The target was a DUF192 domain-containing protein from Chloroflexota.

Target sequence: MSSWRVIRNAGNNEIVLAHAKVCSSFLCHLKGLQFSRKLPPDRGLWFINDRESRSQTSIHMFFVFFTIGVIWVDATGRVVDKALAKPWRPYYAPKAPARDFIEALPDILDRVQVGDQLVFEDTSA

Starting nanobody (VHH), numbered sequentially along the chain: QVQLVESGGGLVQAGGSLRLSCAASGFTVGIIGMAWFRRAPGKEREFVAAIRWSTGQTFYTDSVKGRFTISRDHAKNTVSLQMNSLRPEDTAVYYCAAEVFNYTTARETAYWGQGTRVTVSA

Folding the sequences together gives this model.
Amino acid sequence: MSSWRVIRNAGNNEIVLAHAKVCSSFLCHLKGLQFSRKLPPDRGLWFINDRESRSQTSIHMFFVFFTIGVIWVDATGRVVDKALAKPWRPYYAPKAPARDFIEALPDILDRVQVGDQLVFEDTSA
Amino acid sequence: QVQLVESGGGLVQAGGSLRLSCAASGFTVGIIGMAWFRRAPGKEREFVAAIRWSTGQTFYTDSVKGRFTISRDHAKNTVSLQMNSLRPEDTAVYYCAAEVFNYTTARETAYWGQGTRVTVSA
């Protein structure tokens, strides 16, 4: 199964993130972006949980060495919150329950608004 | 519970060296990484160096690269910071930090030491 997706905004058909790596395993959730020196442009992680929750989609930035953009979506792919997350900060949580979140470079935050519908497209590159 | 105890701070002349040490005690199964931070007077705490516990991969802030070396003793759960070619701008309280996975809660927890003072005189 391809571990990569394209994330697109359904309302305007624009690409939000061209290279999202699927992160659904326990070990992937645990590591996330920790101990990475950088992210390439248009690359990020799509973290998937089994249900909507505020607490299960909360994040911390310990051992993350650069600023990232975080987008939270519900189980249908609708954006419920977004935030700029700074290195070494202990806690960021969505304002409403989310199932998934996307971590990428901060410019992704300019490509979505709360309420937008996202589509996660398979790509086998 | 994890406790972090720093040692090795003190007063040193510019160009000199110090070695800081930090021992983790308590239930330390699941250490993910350890790091050093510093806080200079009137400034925010800033990252200095980190080491990934499982692999020994190291990370440094730019201003200390080539001068500071972080290392670990995996068996003793101890991290060290060798600080060479010290400058007055390295003067700060240095803090040890650790991230530990708590298997009971399935969550990571960060722990901080109380800090050790380093003063570098001109």

All structures and binding outcomes here were predicted, not measured.

The first mutant changed the binder's Arg52 to Met, Thr58 to Asn and Phe59 to Leu, and came out behind the starting design in the prediction. Among these CDR2 residues, Arg52 had rested on target Phe35 near the like-charged Lys31, Thr58 had made a backbone hydrogen bond to target Arg37, and Phe59 had packed against target Phe35, Arg37 and Phe65. The mutant could not be placed reliably, leaving the cause unclear, and the starting sequence remained the working design.

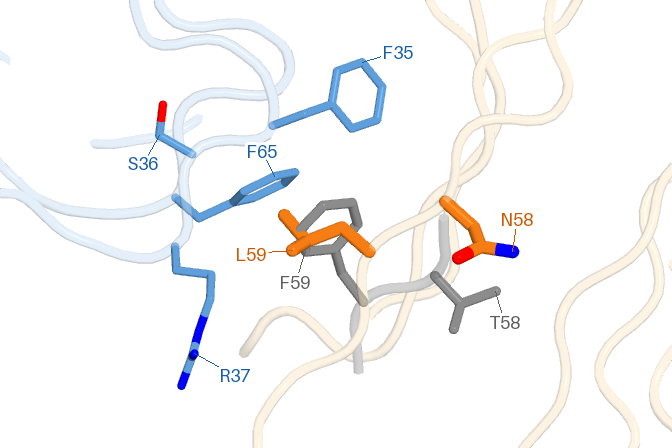
Phe59 to Leu and Thr58 to Asn, with old side chains in gray, new ones in orange, and target Phe35, Ser36, Arg37 and Phe65 in blue. Each close-up shows one of several predicted models, with close polar atoms joined by dashes; the text follows the consensus of the predictions, so the two can differ.

Met34 to Val, alone in CDR1, came out ahead in the prediction and became the working design. Either side chain only grazed target Phe63, so the contacts did not explain the gain.

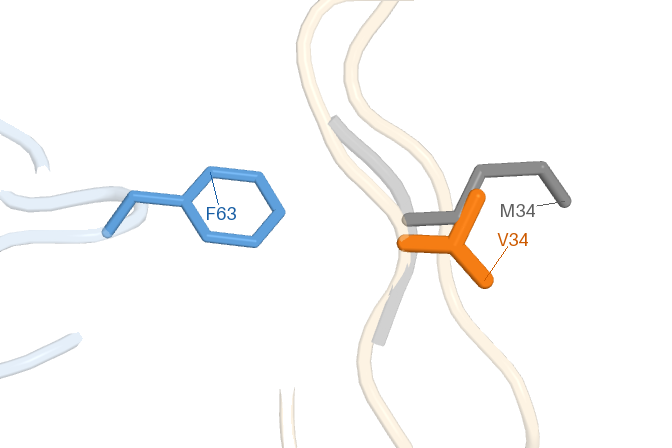
Met34 to Val beside target Phe63.

Gly33 to Ala, Thr55 to Asp and Glu99 to Leu together fell far behind, with no dependable binding pose predicted. Gly33 had brushed target Phe35 and Phe63, and Thr55 had made no consistent contact. Glu99, in CDR3, had hydrogen-bonded to target Gln34 and His60 while lying against Phe62 and Phe63. Leucine cannot form those side-chain bonds, but any of the mutations could have been responsible.

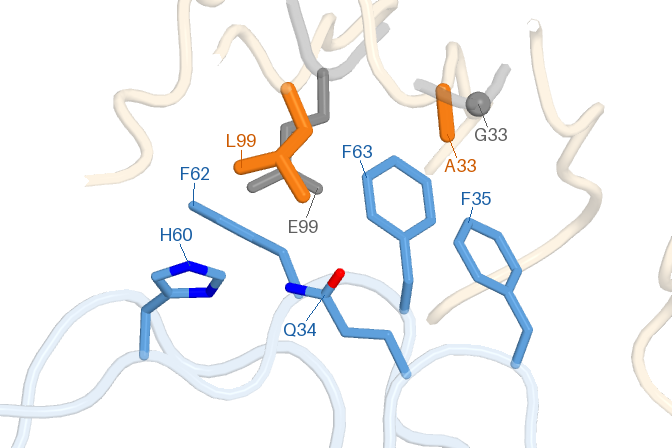
Glu99 to Leu and Gly33 to Ala, with target Gln34, Phe35, His60, Phe62 and Phe63.

Changing Glu108 to Tyr and Ala110 to Met in CDR3 put the next mutant ahead in the prediction. Position 108 stayed against target Leu30, exchanging a hydrogen bond to target His60 for one to the Leu30 backbone. Ala110 had reached only target Phe62, whereas methionine also reached Phe63 and Trp88. A long, flexible, nonpolar side chain plausibly suited this aromatic cluster, although neither mutation was tested alone. Both entered the working design.

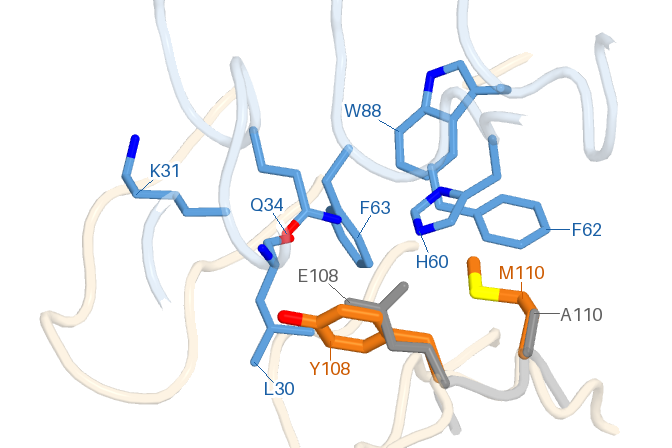
Glu108 to Tyr and Ala110 to Met, with target Leu30, His60, Phe62, Phe63 and Trp88.

Glu99 to Leu on its own came out level with the working design and was not kept. Leucine preserved the packing against target Phe62 and Phe63 but gave up the hydrogen bonds to Gln34 and His60, and binder Met110 lost contact with target Phe63. Those bonds seemed dispensable here, perhaps because they only repaid the cost of partly burying a charge.

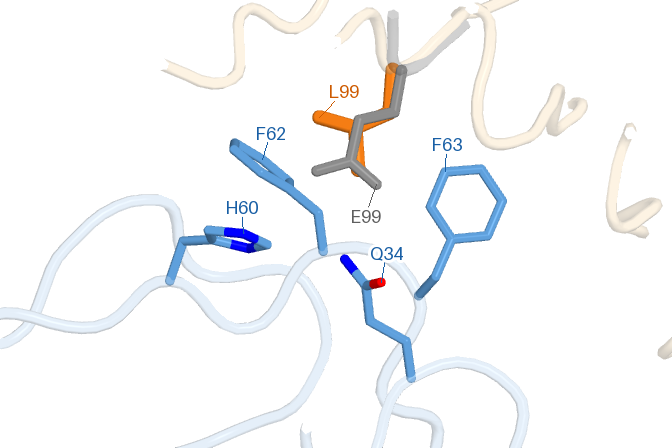
Glu99 to Leu among target Gln34, His60, Phe62 and Phe63.

A mutant combining Gln57 to Leu, Phe59 to Tyr and Tyr108 to Pro was about even in the prediction, so the working design stood. Position 57 remained peripheral. Tyr59 kept the ring's contacts with target Phe35, Arg37 and Phe65 and added a hydrogen bond to the Phe35 backbone. Pro108 still touched target Leu30 but no longer bonded to its backbone. A gain and a loss may have cancelled, or neither mattered much.

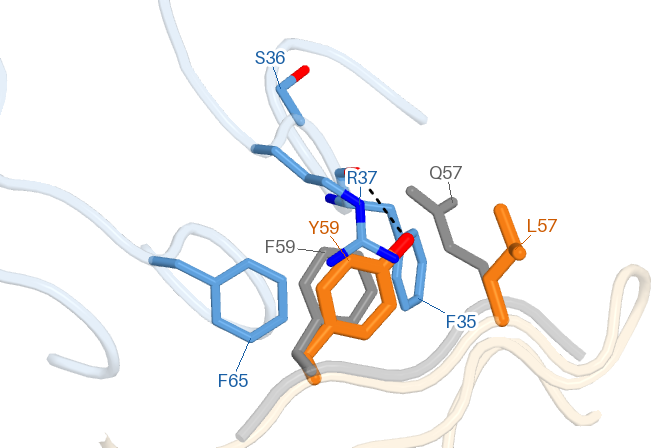
Phe59 to Tyr and Gln57 to Leu, with target Phe35, Ser36, Arg37 and Phe65.

With Ile32 to Leu, Phe59 to Leu and Phe101 to Tyr, the binder came out far behind and had no reliable modelled position. Ile32 and Phe59 had shared target Phe35, while Phe101 had lain against target Leu30. This was the second mutant carrying Leu59 to lose its pose, suggesting a need for the aromatic ring without proving it.

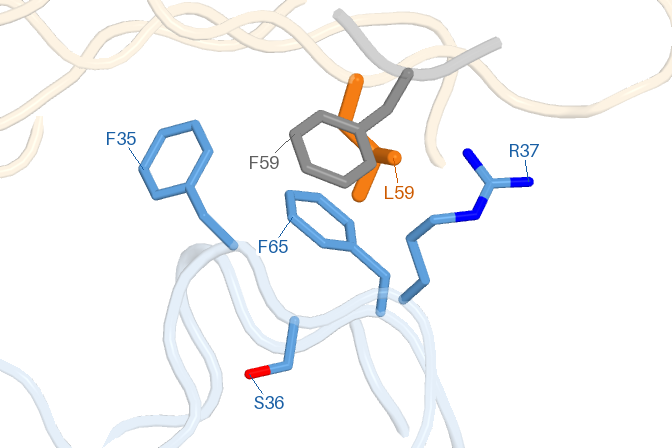
Phe59 to Leu beside target Phe35, Ser36, Arg37 and Phe65.

Phe59 to Ile, Phe101 to Tyr and Tyr108 to Trp finished behind in the prediction. Ile59 held target Phe35 and Phe65 but lost Arg37, Tyr101 made no lasting contact, and Trp108 met target Leu30 without the backbone hydrogen bond. Target Phe35 lost binder Ile32, while gaining packing from binder Ala50 and a backbone hydrogen bond from binder Gln57. The new contacts apparently did not make up for those lost.

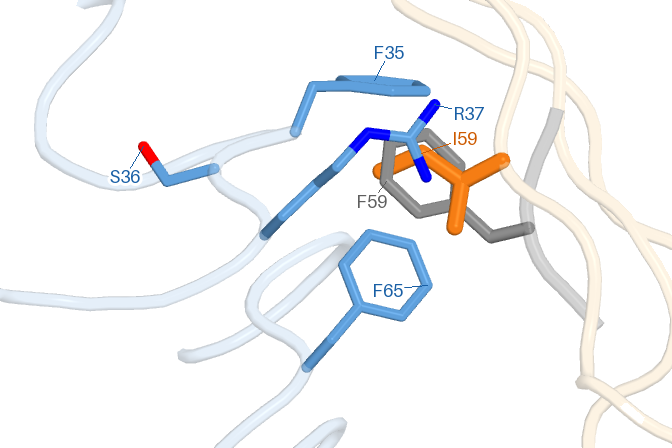
Phe59 to Ile beside target Phe35, Ser36, Arg37 and Phe65.

Val34 to Arg, Glu99 to Leu and Met110 to Ile left the mutant far behind, without a trustworthy predicted complex. Val34 had scarcely touched target Phe63, whereas Met110 had spanned target Phe62, Phe63 and Trp88. Since Leu99 alone had been neutral, suspicion fell on the other mutations or the combination. Arginine may have disturbed the nanobody's own packing, and branched isoleucine may have lacked methionine's reach.

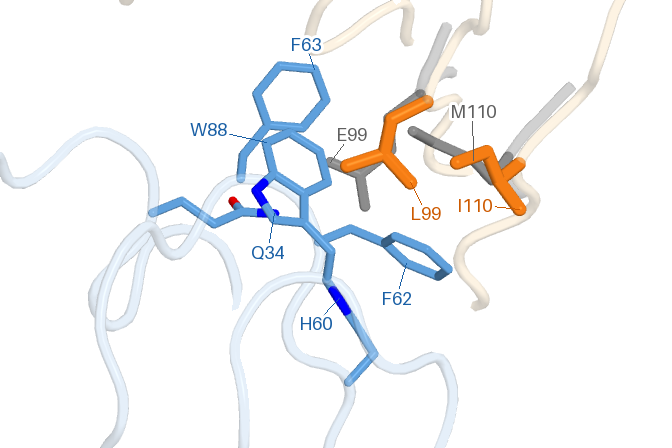
Glu99 to Leu and Met110 to Ile, with target Gln34, His60, Phe62, Phe63 and Trp88.

The combination of Ala35 to Ser, Phe101 to Met and Tyr108 to Arg came out level and was not carried forward. Binder Ser35 retained target Trp88 but lost Phe63, and Met101 took over the packing against target Leu30. Arg108 kept the Leu30 contact and backbone hydrogen bond, and also bonded to target Gln34. The surface around Leu30 thus appeared to accept nonaromatic partners.

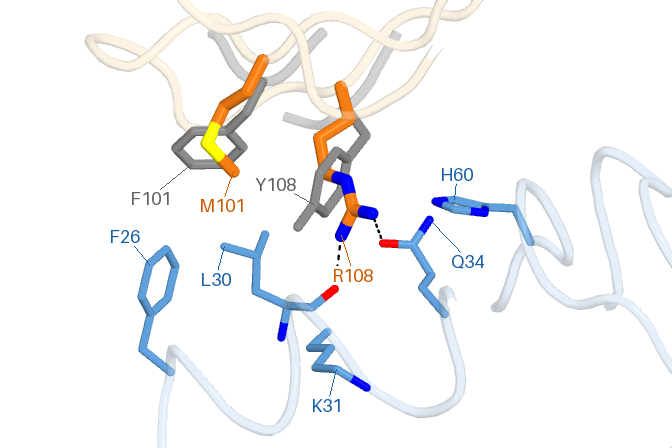
Tyr108 to Arg and Phe101 to Met, with target Phe26, Leu30, Lys31, Gln34 and His60.

Mutating Ala35 to Ile, Ala50 to Leu and Arg52 to Trp put the binder far behind in the prediction, with its placement uncertain. Both alanines had sat against target Phe63, with Ala35 also meeting target Trp88 and Ala50 meeting target Phe65. Larger side chains may have crowded these rings. Removing the charge near target Lys31 brought no evident rescue.

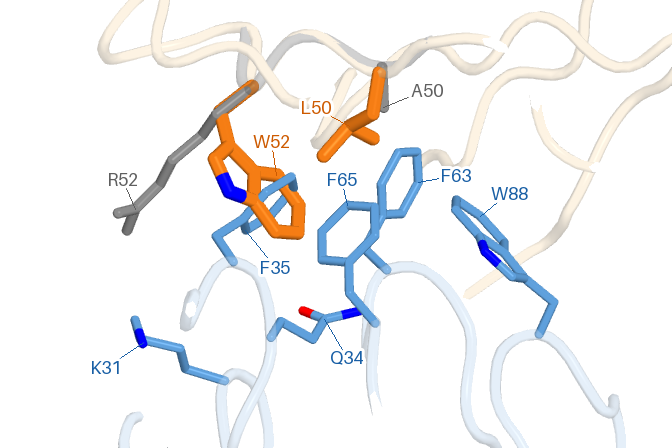
Arg52 to Trp and Ala50 to Leu, overlaid on the earlier design's pose, with target Lys31, Phe35, Phe63, Phe65 and Trp88.

Glu99 to Leu, Tyr108 to Ile and Met110 to Ala came out far behind and yielded no convincing pose. Alanine at 110 had earlier reached only target Phe62, and the new side chains at 99 and 108 could not hydrogen-bond to target Gln34, His60 or the Leu30 backbone. Losing polar partners and nonpolar bulk together may have been too much.

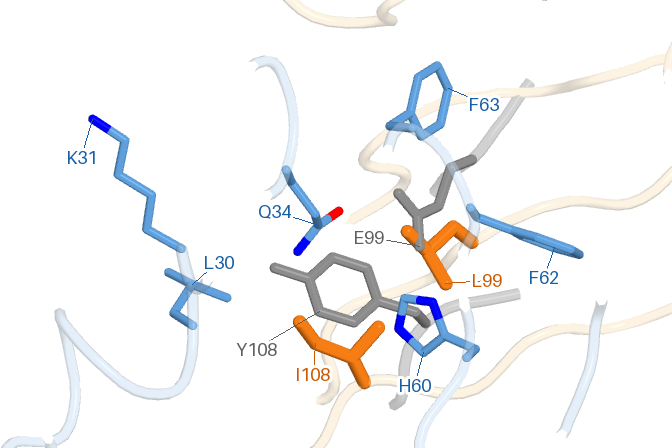
Glu99 to Leu and Tyr108 to Ile, with target Leu30, Gln34, His60, Phe62 and Phe63.

Val34 to Met, Glu99 to Leu and Tyr108 to Glu came out ahead in the prediction, and all three passed into the working design. Met34 still only skimmed target Phe63. Leu99 lay against target Phe62 and Phe63, while Glu108 touched target Leu30 without bonding to its backbone and took over the hydrogen bonds to Gln34 and His60. Target Trp88 now met binder Ala50 instead of Ala35. Leu99 alone had made no difference, so it may have helped only once Glu108 satisfied the polar groups, though this mutant did not isolate that pairing.

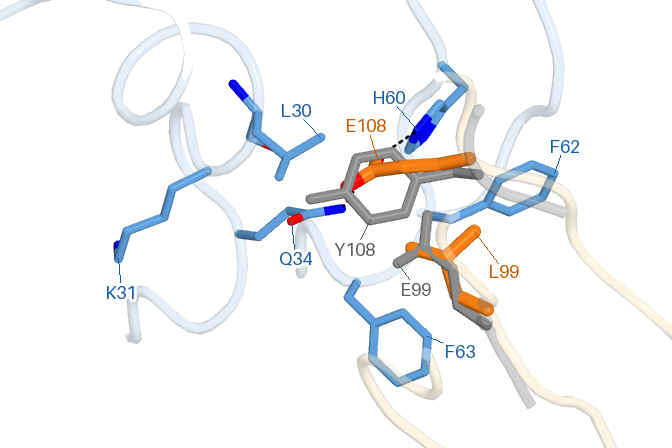
Glu99 to Leu and Tyr108 to Glu, with target Leu30, Gln34, His60, Phe62 and Phe63.

A mutant carrying Ile51 to Trp, Arg52 to Ile and Glu108 to Ile landed far behind, and no settled pose was predicted. Isoleucine could not replace the bonds from Glu108 to target Gln34 and His60, and neither could Leu99. However, Arg52 had also packed against target Phe35, and tryptophan at 51, a position with little target contact, might have distorted CDR2.

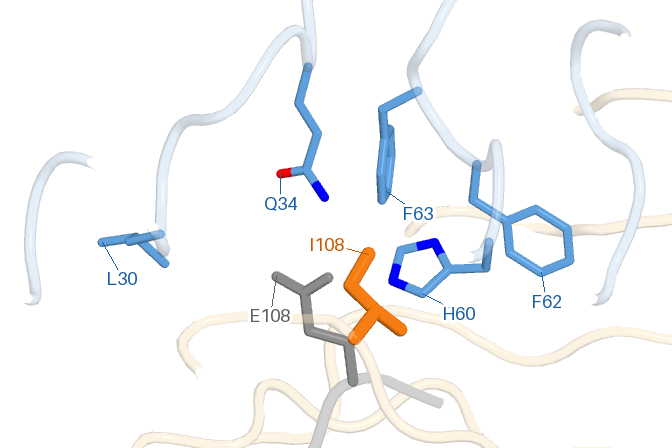
Glu108 to Ile, with target Leu30, Gln34, His60, Phe62 and Phe63.

Gly33 to Ser, Phe59 to Ser and Phe101 to Trp came out far behind in the prediction. Ser33 packed against target Phe35 and Phe63, and Trp101 retained target Phe26 and Leu30, but Ser59 lost target Phe35 and Arg37, keeping only Phe65. Target Phe35 exchanged binder Ile32 for Ala50 and Gln57, and Ala50 lost target Trp88. Binder Arg52 left target Lys31 and hydrogen-bonded to Gln34. The missing ring at 59 was a plausible cause, though not an isolated one.

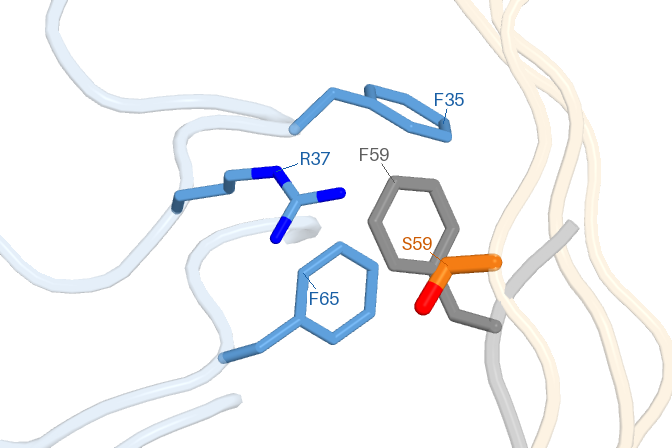
Phe59 to Ser beside target Phe35, Arg37 and Phe65.

The best design overall differed from the start only by Glu99 to Leu and Ala110 to Met, since positions 34 and 108 had reverted. It came out far ahead of the start in the prediction, with a confidently modelled interface.

Final sequence: QVQLVESGGGLVQAGGSLRLSCAASGFTVGIIGMAWFRRAPGKEREFVAAIRWSTGQTFYTDSVKGRFTISRDHAKNTVSLQMNSLRPEDTAVYYCAALVFNYTTARETMYWGQGTRVTVSA

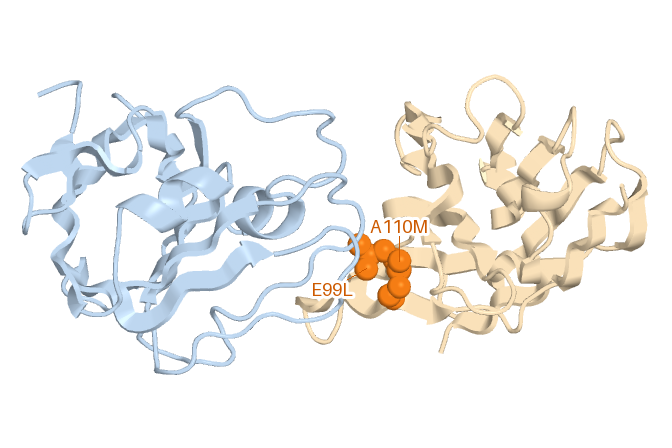
The whole final complex, with the target in pale blue, the binder in pale orange and side chains that differ from the start as orange spheres.

The predictions favored a binder that covered the target's aromatic loop residues with nonpolar side chains. Leu99 and Met110 covered target Phe62 and Phe63, with Met110 extending to Trp88. Framework Phe37 and Phe47 also met target Trp88, and small alanines at binder positions 35 and 50 fitted against target Phe63. Binder Ile32 and Arg52 lay on target Phe35, Thr58 made a backbone hydrogen bond to target Arg37, and position 59 did best with Phe or Tyr across target Phe35, Arg37 and Phe65.

At the target's helical residues, binder Phe101 covered Phe26 and Leu30, with binder Ala106 also on Phe26. Position 108 tolerated several side chains while Glu99 was present, but the favored arrangement paired Leu99 with Glu108 as the partner for target Gln34 and His60. The predictions disfavored mutants with a nonaromatic residue at 59, bulk at 35 and 50, a replacement for Arg52 or Met110, or isoleucine at 108, although each of these cautions came from mutants carrying several changes at once.